The target is a thioredoxin family protein from Caldilineaceae, and the chain shown may be a single domain of it. Proteins of this family typically use a pair of cysteines to exchange thiols and disulfides. The binder is a minibinder of 67 residues. Every structure and every binding outcome in these notes is a model's prediction, not a laboratory measurement.

Target sequence: MSHKRPVPDGQLVRALDRSTSLPQHRVAIYVSDHCTICAYAHEIADLIRERFPDVELRVIDLSDPGETVPESVFATPTYLLNGQVWSLGNPSPQQVIDTLSKLE

The site is a shallow, mostly nonpolar surface. A loop running from Glu71 to Pro77 carries an exposed aromatic ring, Phe74. Beside it lies a strand ending in Val85, Trp86, Ser87 and Leu88, followed by a turn through Gly89 and Asn90. Cys35 and Ile37 sit at one edge.

Starting binder sequence: SNSKSISKEELKRRTREFLEKNYPELSEEEIEVILDKVARNYDQIDPEEFLERLYKGEIPIIPPPGG

Predicted starting complex, target first:
Amino acid sequence: MSHKRPVPDGQLVRALDRSTSLPQHRVAIYVSDHCTICAYAHEIADLIRERFPDVELRVIDLSDPGETVPESVFATPTYLLNGQVWSLGNPSPQQVIDTLSKLE
Amino acid sequence: SNSKSISKEELKRRTREFLEKNYPELSEEEIEVILDKVARNYDQIDPEEFLERLYKGEIPIIPPPGG
Repeated sequence: MSHKRPVPDGQLVRALDRSTSLPQHRVAIYVSDHCTICAYAHEIADLIRERFPDVELRVIDLSDPGETVPESVFATPTYLLNGQVWSLGNPSPQQVIDTLSKLE
Repeated sequence: SNSKSISKEELKRRTREFLEKNYPELSEEEIEVILDKVARNYDQIDPEEFLERLYKGEIPIIPPPGG
């Protein structure tokens, strides 16, 4: 999904398009091997998978060859929500629940 | 809002001091890249919380990609 999608003149955007199975929101969690606090980020990932199965979740390990560091990422763990920095360092489980529940 | 107690410029200054002290392997160019990223995200950051967590080691910094 691109960050900018040409829509047909606005009036054709269906408010009812909830019938699509495409994820409405994306979370990316960036971790690395040299990040001692990133083990907790995997627990947060599990929470999101369990409580918000409609959210597209990716855990990206920057230590893997072929992964590139996004321009918005300078620390690990970093949590992006729809491409924007959501948390630098680990959030609490309640912060995650509060934020993602509002999107539904 | 811009009612944060720490301005964007003050956040950059204090982050630079932290990087210079705690990440001596980073070049000046690398530090500038990191500070630009911090500044770009200023509206999403609570600067007092960010600095507190940064000083406590809860935000490990990664070097920017070479190039």

In the starting binder, Ile34, Lys37, Val38 and Phe50 pack against target Phe74 from two helices, and Phe50 also reaches target Leu88. Arg40 forms a salt bridge with target Glu71. Arg53 hydrogen-bonds to the target backbone at Leu88 and Asn90. A C-terminal loop, binder residues 59 to 62, lies along the target, with Pro60 and Ile62 making backbone-to-backbone hydrogen bonds to Thr76 and Phe74. This design is the first incumbent, and each candidate below is compared with the incumbent of its moment.

The first candidate carries one mutation, Pro60 to Ile, in the binder's C-terminal loop. Pro60 packs on target Ile37, and its backbone hydrogen-bonds to the backbone of Thr76. Predicted binding is improved, so this candidate becomes the incumbent. Ile60 keeps the backbone bond and now packs on target Cys35. Nearby, Ile62 gains contacts with target Leu62 and Val73, while Lys37 and Arg53 each lose a hydrogen bond. A plausible reason is that isoleucine offers a larger, more flexible nonpolar side chain to a nonpolar patch.

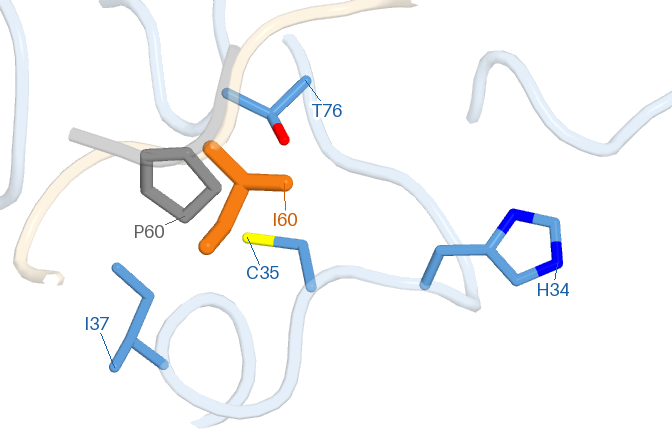
Pro60 to Ile in close-up, with the old side chain gray, the new one orange and target residues His34, Cys35, Ile37 and Thr76 blue. Throughout, dashed lines are the polar contacts of just the one model drawn; only those that persist from model to model count as bonds in the text.

The next candidate combines Phe50 to Thr and Arg53 to Ile, both on the third helix. Phe50 packs on target Phe74 and Leu88, and Arg53 hydrogen-bonds to the backbone of Leu88. The candidate is expected to be a much weaker binder, and the incumbent stays. The model doesn't settle on a trustworthy placement, so there are no new contacts to read. The pair probably suffers from losing an aromatic ring and a charged, hydrogen-bonding side chain together, though the shares can't be separated.

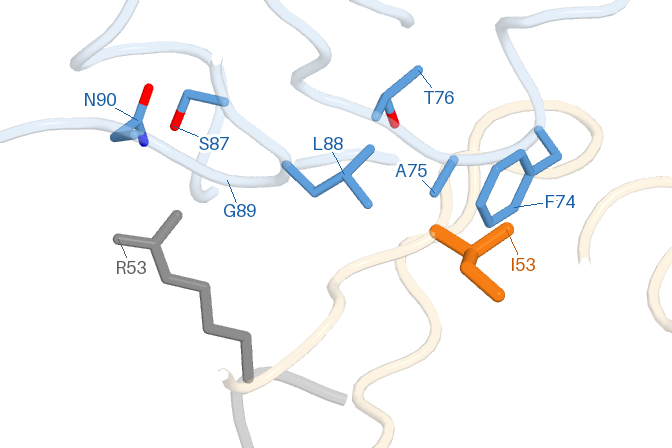
Arg53 to Ile, laid onto the earlier design's pose, near target residues Ser87, Leu88, Gly89 and Asn90.

Three mutations come together next: Lys37 to Asn and Arg40 to Ile on the second helix, and Ile61 to Asp in the loop. Lys37 packs on target Phe74, Arg40 holds the salt bridge with Glu71, and Ile61 only grazes Phe74 and Ala75. The predicted effect is strongly negative, and the incumbent is kept. Again the variant has no reliable modelled position. Replacing Arg40 removes the positive charge that faces Glu71, which may contribute, but the trio doesn't show which change matters most.

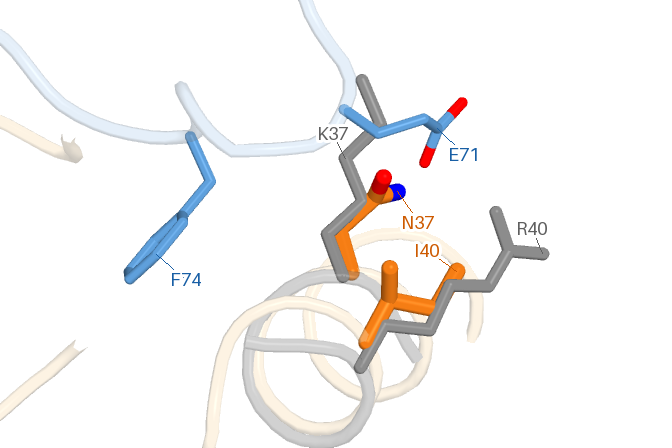
Lys37 to Asn and Arg40 to Ile, laid onto the earlier design's pose, beside target residues Glu71 and Phe74.

A single mutation follows, Ile62 to Asp. Ile62 packs on target Leu62, Val73, Phe74, Ala75 and Thr76, and its backbone hydrogen-bonds to that of Phe74. By the model, this candidate is less likely to bind, and the incumbent stays. Asp62 gives up all of those contacts, including the backbone bond, and hydrogen-bonds to target Ser32 instead. The likely reason is that a charged side chain is poorly suited to a nonpolar surface, and one new polar contact doesn't make up for what is lost.

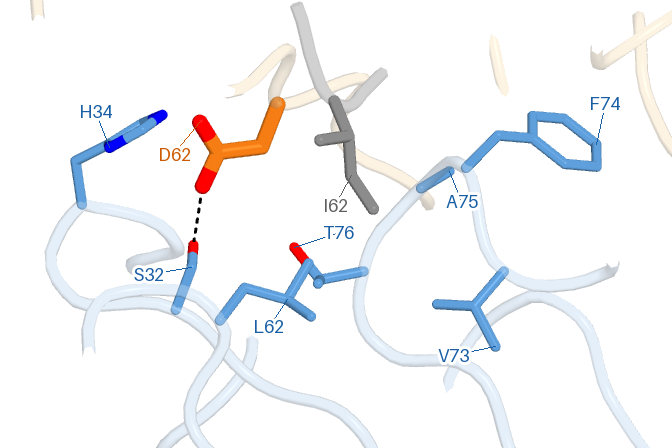
Ile62 to Asp in close-up, with target residues Ser32, Leu62, Val73, Phe74 and Ala75 among those drawn.

Glu58 to Asp shortens an acidic side chain by one carbon and keeps its charge. Glu58 sits at the start of the C-terminal loop and makes only slight contact with target Ile37, Pro77 and Gly89. This candidate is expected to be a stronger binder, and it becomes the incumbent. Asp58 itself still makes only slight contact, now including Thr76. Elsewhere, Lys37 gains a hydrogen bond to the backbone of Glu71 and Arg53 regains one to the backbone of Asn90, while Ile62 loses its contacts with Leu62 and Val73. The contacts don't say how so small a change would bring this about.

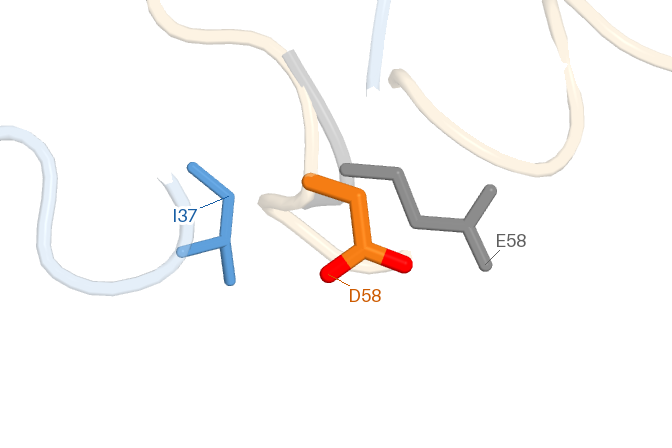
Glu58 to Asp in close-up, beside target residue Ile37.

Two loop positions change in the next candidate: Asp58 to His and Ile62 to Gln. Asp58 has its slight contacts, and Ile62 packs on target Phe74, Ala75 and Thr76 while keeping its backbone bond to Phe74. Predicted binding is essentially unchanged, so neither mutation is carried forward. His58 touches the same residues as lightly as before. Gln62 keeps the backbone bond and the packing, adds contact with Leu62 and hydrogen-bonds to Thr76, while Lys37 loses its bond to the backbone of Glu71. Glutamine is polar but uncharged, which may be why it is tolerated here, although His58 could be masking an effect.

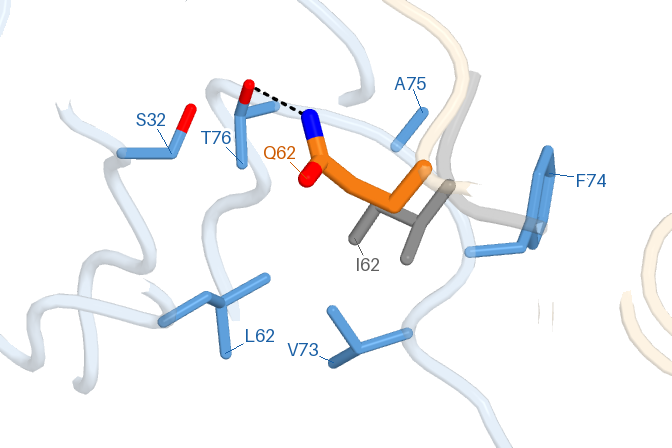
Ile62 to Gln in close-up, with target residues Leu62, Phe74, Ala75 and Thr76 among those drawn.

On the second helix, Val38 to Ala is paired with Asn41 to His. Val38 packs on target Phe74, and Asn41 packs on Val85. Predicted binding is improved, and the pair enters the incumbent. Ala38 still packs on Phe74. His41 keeps Val85, adds packing on Ser72 and hydrogen-bonds to that residue's backbone. The extra contacts of the larger, ring-bearing histidine are a reasonable explanation, but the two mutations arrive together and neither can be credited alone.

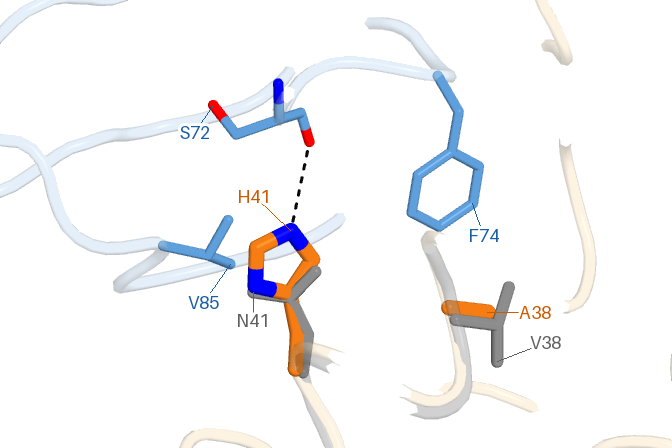
Val38 to Ala and Asn41 to His in close-up, beside target residues Ser72, Phe74 and Val85.

The following candidate joins Lys37 to Gln, Arg53 to Lys and Ile60 to Met. Lys37 packs on target Phe74 and hydrogen-bonds to the backbone of Glu71. Arg53 now hydrogen-bonds to Ser87 and Gln95 and to the backbone of Leu88 and Asn90, and packs on Gly89. Ile60 packs on Cys35 and Ile37 and keeps its backbone bond to Thr76. The candidate is expected to be a far weaker binder, and the incumbent stands. Gln37 keeps both of its contacts, and Met60 trades Ile37 for His34. Lys53 retains only the bond to the backbone of Asn90. That makes position 53 the most visible loss: lysine keeps the charge but has fewer hydrogen-bonding groups than arginine. The trio still leaves the cause open.

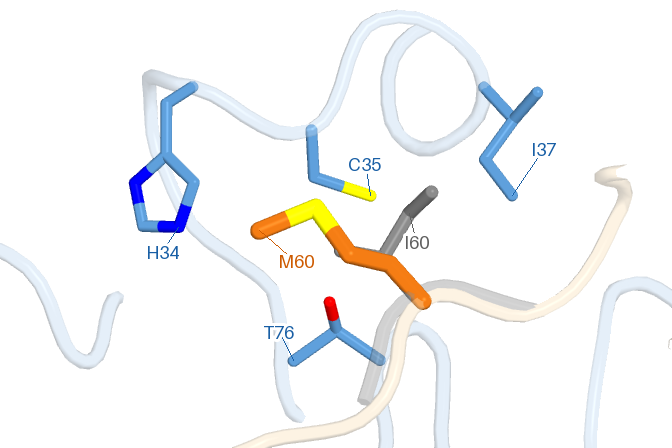
Ile60 to Met in close-up, beside target residues His34, Cys35, Ile37 and Thr76.

Larger aromatics are tried at three positions: Ile45 to Phe, Phe50 to Trp and Arg53 to Phe. Ile45 packs on target Leu88, Phe50 packs on Phe74 and Leu88, and Arg53 has the wide set of contacts just described. The predicted effect is strongly negative, and nothing is carried forward. Phe45 keeps Leu88, Trp50 adds Ala75, and Phe53 packs on Leu88 and Gly89 without any hydrogen bond. Ile34 loses Phe74, and His41 loses its bond to Ser72. Added bulk may be disturbing the fit, but three changes at once can't show where.

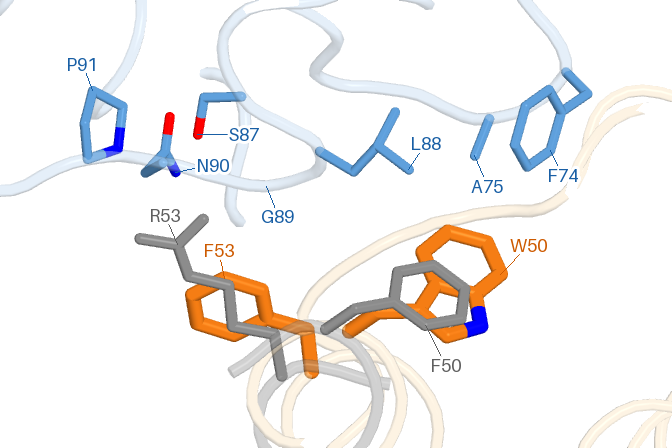
Phe50 to Trp and Arg53 to Phe in close-up, with target residues Phe74, Ala75, Leu88 and Gly89 among those drawn.

Arg53 to Phe is then tested alone, against the same set of arginine contacts. By the model, this candidate is much less likely to bind, and the incumbent is unchanged. Phe53 packs on target Gly89 and makes no hydrogen bonds, so the contacts with Ser87, Leu88, Asn90 and Gln95 all go. Here the effect belongs to one mutation. Phenylalanine has no polar group with which to replace those of arginine, and that is probably the main cost.

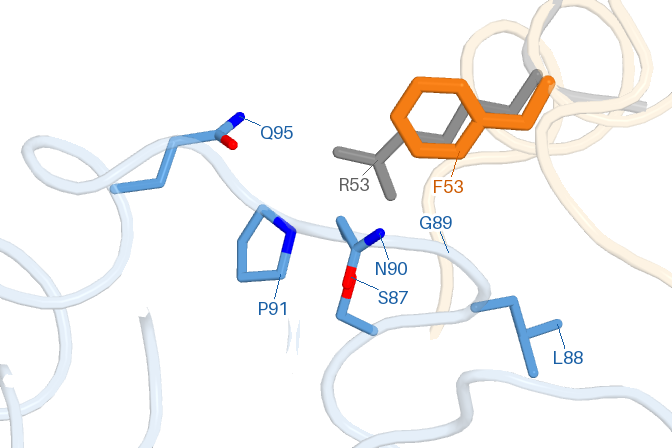
Arg53 to Phe in close-up, beside target residues Ser87, Leu88, Gly89, Asn90, Pro91 and Gln95.

Position 62 returns with Ile62 to Arg. Ile62 packs on target Phe74, Ala75 and Thr76 and shares a backbone bond with Phe74. Predicted binding is reduced, and the incumbent stays. Arg62 keeps the backbone bond and packs on Leu62, Val69 and Phe74, but no longer on Ala75 or Thr76. Lys37 gains packing on Glu71. The likely reason is the placement of a charge among mostly nonpolar neighbours.

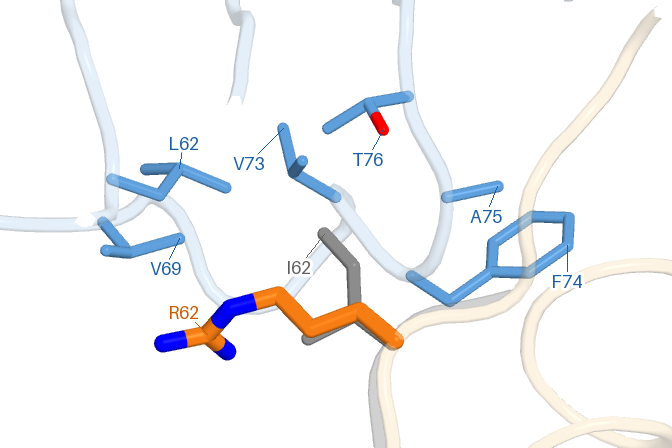
Ile62 to Arg in close-up, with target residues Leu62, Val69, Phe74, Ala75 and Thr76 among those drawn.

Ala38 to Phe puts a large ring where a small side chain packs on target Phe74. This candidate is expected to be a far weaker binder and isn't adopted. Phe38 still packs on Phe74, and Ile45 and Ile62 pick up new contacts. But Ile34 loses Phe74, and Lys37 and His41 lose their hydrogen bonds to the backbone of Glu71 and Ser72. The pattern suggests that the ring is too big for the space and pushes its helix neighbours out of place.

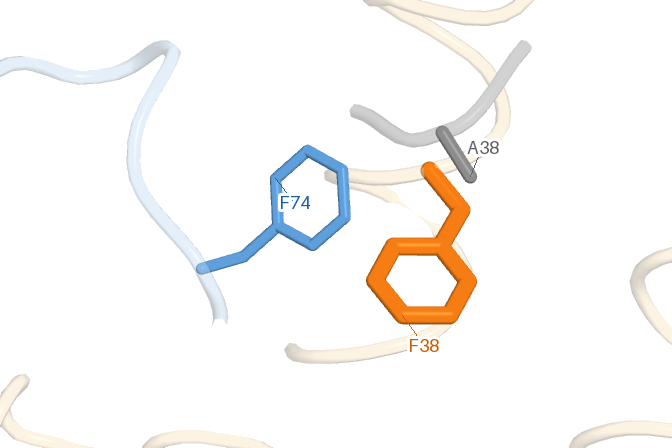
Ala38 to Phe in close-up, beside target residue Phe74.

Another candidate brings together Gln44 to Tyr, Phe50 to Tyr and Gly66 to Ser. Gln44 makes slight contact with target Gln84 and Val85, Phe50 packs on Phe74 and Leu88, and Gly66, near the C-terminus, has no steady contact. The predicted effect is positive, and all three mutations join the incumbent. Tyr44 now packs on Gln84. Tyr50 keeps Leu88 but gives up Phe74, and His41 gains Leu88. Ser66 still touches nothing steadily. The larger aromatic side chain at 44 may help, but the credit can't be divided among the three.

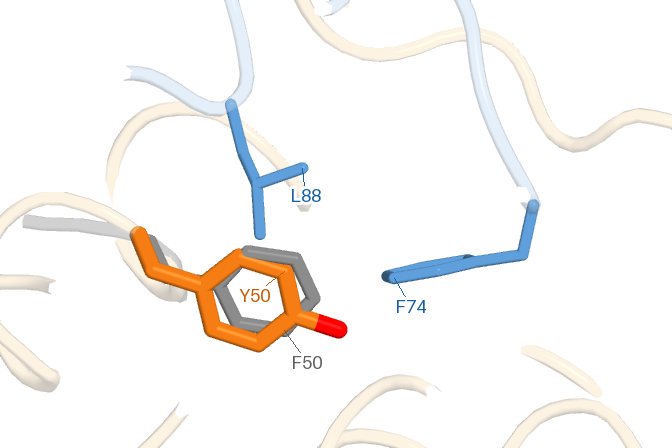
Phe50 to Tyr in close-up, beside target residues Phe74 and Leu88.

Glu49 to Arg reverses a charge on the third helix, where Glu49 hydrogen-bonds to target Gln95. Predicted binding is reduced, and the incumbent holds. Arg49 makes no steady contact, and Arg53 also loses its bond to Gln95. A second positive charge close to Arg53 may be unfavourable, on top of the lost hydrogen bond.

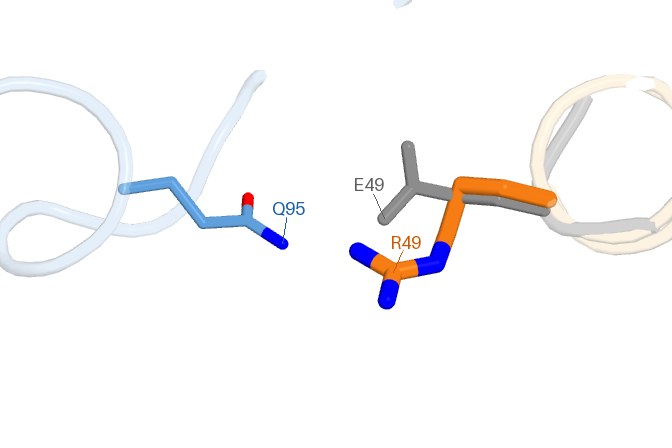
Glu49 to Arg in close-up, beside target residue Gln95.

Next come Ala38 to Phe once more, Tyr44 to Thr and Ile60 to Ser. Ala38 packs on target Phe74, Tyr44 on Gln84, and Ile60 on Cys35 and Ile37 with its backbone bond to Thr76. The model expects much weaker binding, and the incumbent stays. Phe38 again packs on Phe74 while Ile34 loses it, and His41 loses its bond to Ser72 and its packing on Val85. Thr44 has no steady contact, and Ser60 keeps only the backbone bond. Phe38 alone was already strongly unfavourable, so the share owed to the two smaller, more polar side chains is unknown.

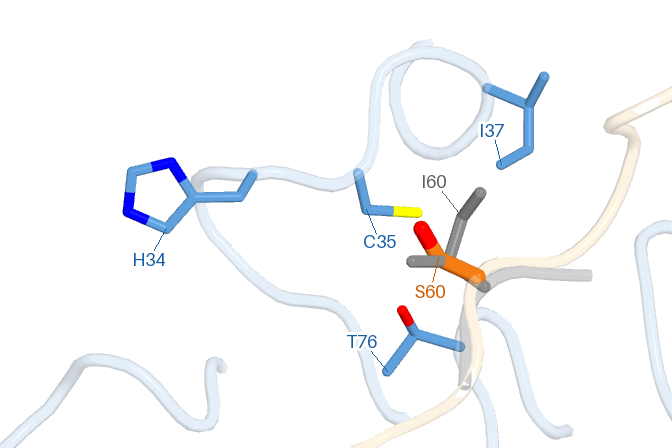
Ile60 to Ser in close-up, beside target residues His34, Cys35, Ile37 and Thr76.

Glu49 to Lys is combined with Ile60 to Leu. Glu49 hydrogen-bonds to target Gln95, and Ile60 packs on Cys35 and Ile37 beside its backbone bond. The candidate is expected to be a weaker binder, and neither mutation is kept. Lys49 only brushes Gln95, and Arg53 loses its own bond there. Leu60 keeps Cys35 and the backbone bond but not Ile37. The charge reversal at 49 is a likely contributor, as it was with arginine, while the part played by leucine is unclear.

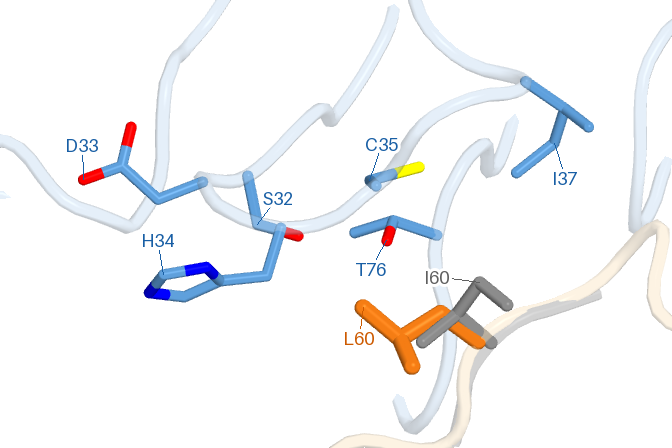
Ile60 to Leu in close-up, with target residues His34, Cys35, Ile37 and Thr76 among those drawn.

Tyr50 to Leu removes a ring from the third helix, where Tyr50 packs on target Leu88. Predicted binding is sharply reduced, and the incumbent remains. Leu50 packs on Phe74 instead. Lys37 loses its bond to the backbone of Glu71, Tyr44 loses Gln84, and Glu49 loses Gln95. Leucine is nonpolar too, so the missing aromatic ring is the likelier cause.

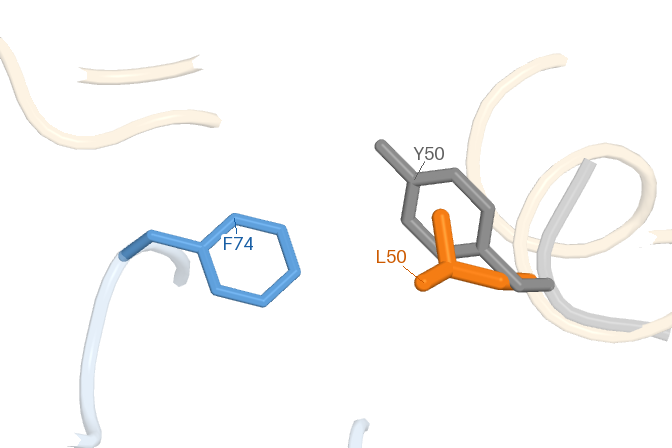
Tyr50 to Leu, with the old binder laid onto the new pose, beside target residue Phe74.

His41 to Tyr is paired with Ile60 to Val. His41 hydrogen-bonds to the backbone of target Ser72 and packs on Ser72, Phe74, Val85 and Leu88, and Ile60 has its usual contacts. By the model, this candidate is less likely to bind, and the incumbent stays. Tyr41 reproduces every contact of the histidine. Val60 keeps Cys35 and the backbone bond but loses Ile37, and Ile45 loses Leu88. The smaller side chain at 60 may cost some packing, but the pair doesn't isolate it.

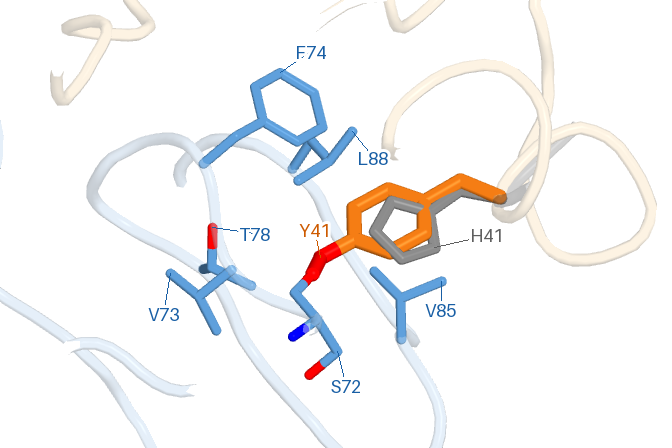
His41 to Tyr in close-up, with target residues Ser72, Phe74, Val85 and Leu88 among those drawn.

The last candidate carries Glu49 to Asp and Asp58 to Asn. Glu49 hydrogen-bonds to target Gln95, and Asp58 lightly touches Ile37, Thr76, Pro77 and Gly89. It is expected to be a far weaker binder, and the incumbent is retained. Asp49 has no steady contact, perhaps because its side chain is shorter. Asn58, which has lost the negative charge, still makes only slight contact. Arg53 loses Gly89 and its bond to the backbone of Asn90, and His41 loses Leu88. The size of the drop can't be assigned to either mutation.

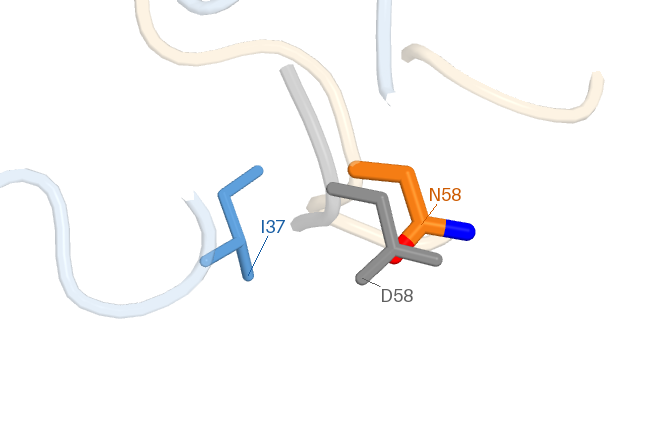
Asp58 to Asn in close-up, beside target residue Ile37.

The overall best is therefore the incumbent that includes Tyr44, Tyr50 and Ser66, along with Ala38, His41, Asp58 and Ile60 from earlier steps. It is predicted to bind much more strongly than the starting design.

Final binder sequence: SNSKSISKEELKRRTREFLEKNYPELSEEEIEVILDKAARHYDYIDPEEYLERLYKGDIIIIPPPSG

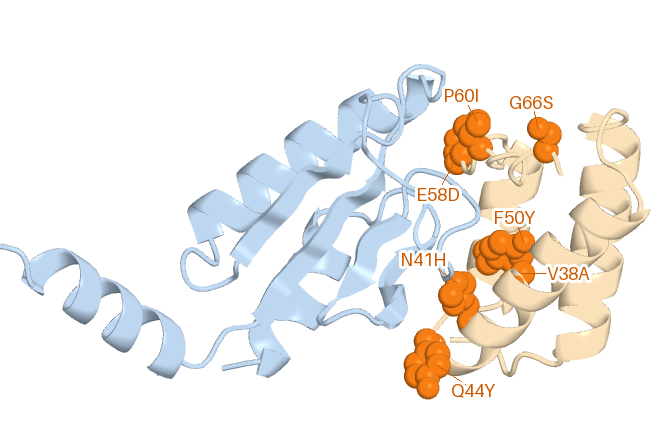
The whole final complex, with the target pale blue, the binder pale orange and the side chains that differ from the start shown as orange spheres.

What does this target want from a binder? The predictions favor a mostly nonpolar surface around target Phe74 and Leu88, framed by a few well-placed polar side chains. Position 53 is the clearest of these. They favor arginine there, since phenylalanine alone is strongly unfavourable and the candidates with lysine or isoleucine also fall far behind. At 49 they favor glutamate, which reaches Gln95. Arginine alone is worse, and lysine and aspartate appear only in weaker pairs.

At position 50 the predictions favor an aromatic ring of moderate size. Leucine alone is much worse, and tryptophan and threonine fail only in company. At 38 they favor a small side chain and warn against phenylalanine. At 62 they favor isoleucine and disfavor either charge, while glutamine looks tolerable in the one pair that tests it. At 60, isoleucine is better than proline, and no candidate with methionine, serine, leucine or valine improves on it, though each of those came with other changes.

Some lessons stay tentative. Histidine at 41 and tyrosine at 44 belong to improved candidates but were never tested alone. Aspartate at 58 is better than glutamate for reasons the contacts don't show. Lysine at 37 touches both Phe74 and Glu71 in the final model, yet its replacements were tried only in groups. Above all, the predictions advise against putting charge into the nonpolar loop contact, crowding the helix facing Phe74, or giving up the hydrogen bonds of Arg53 for greasy bulk.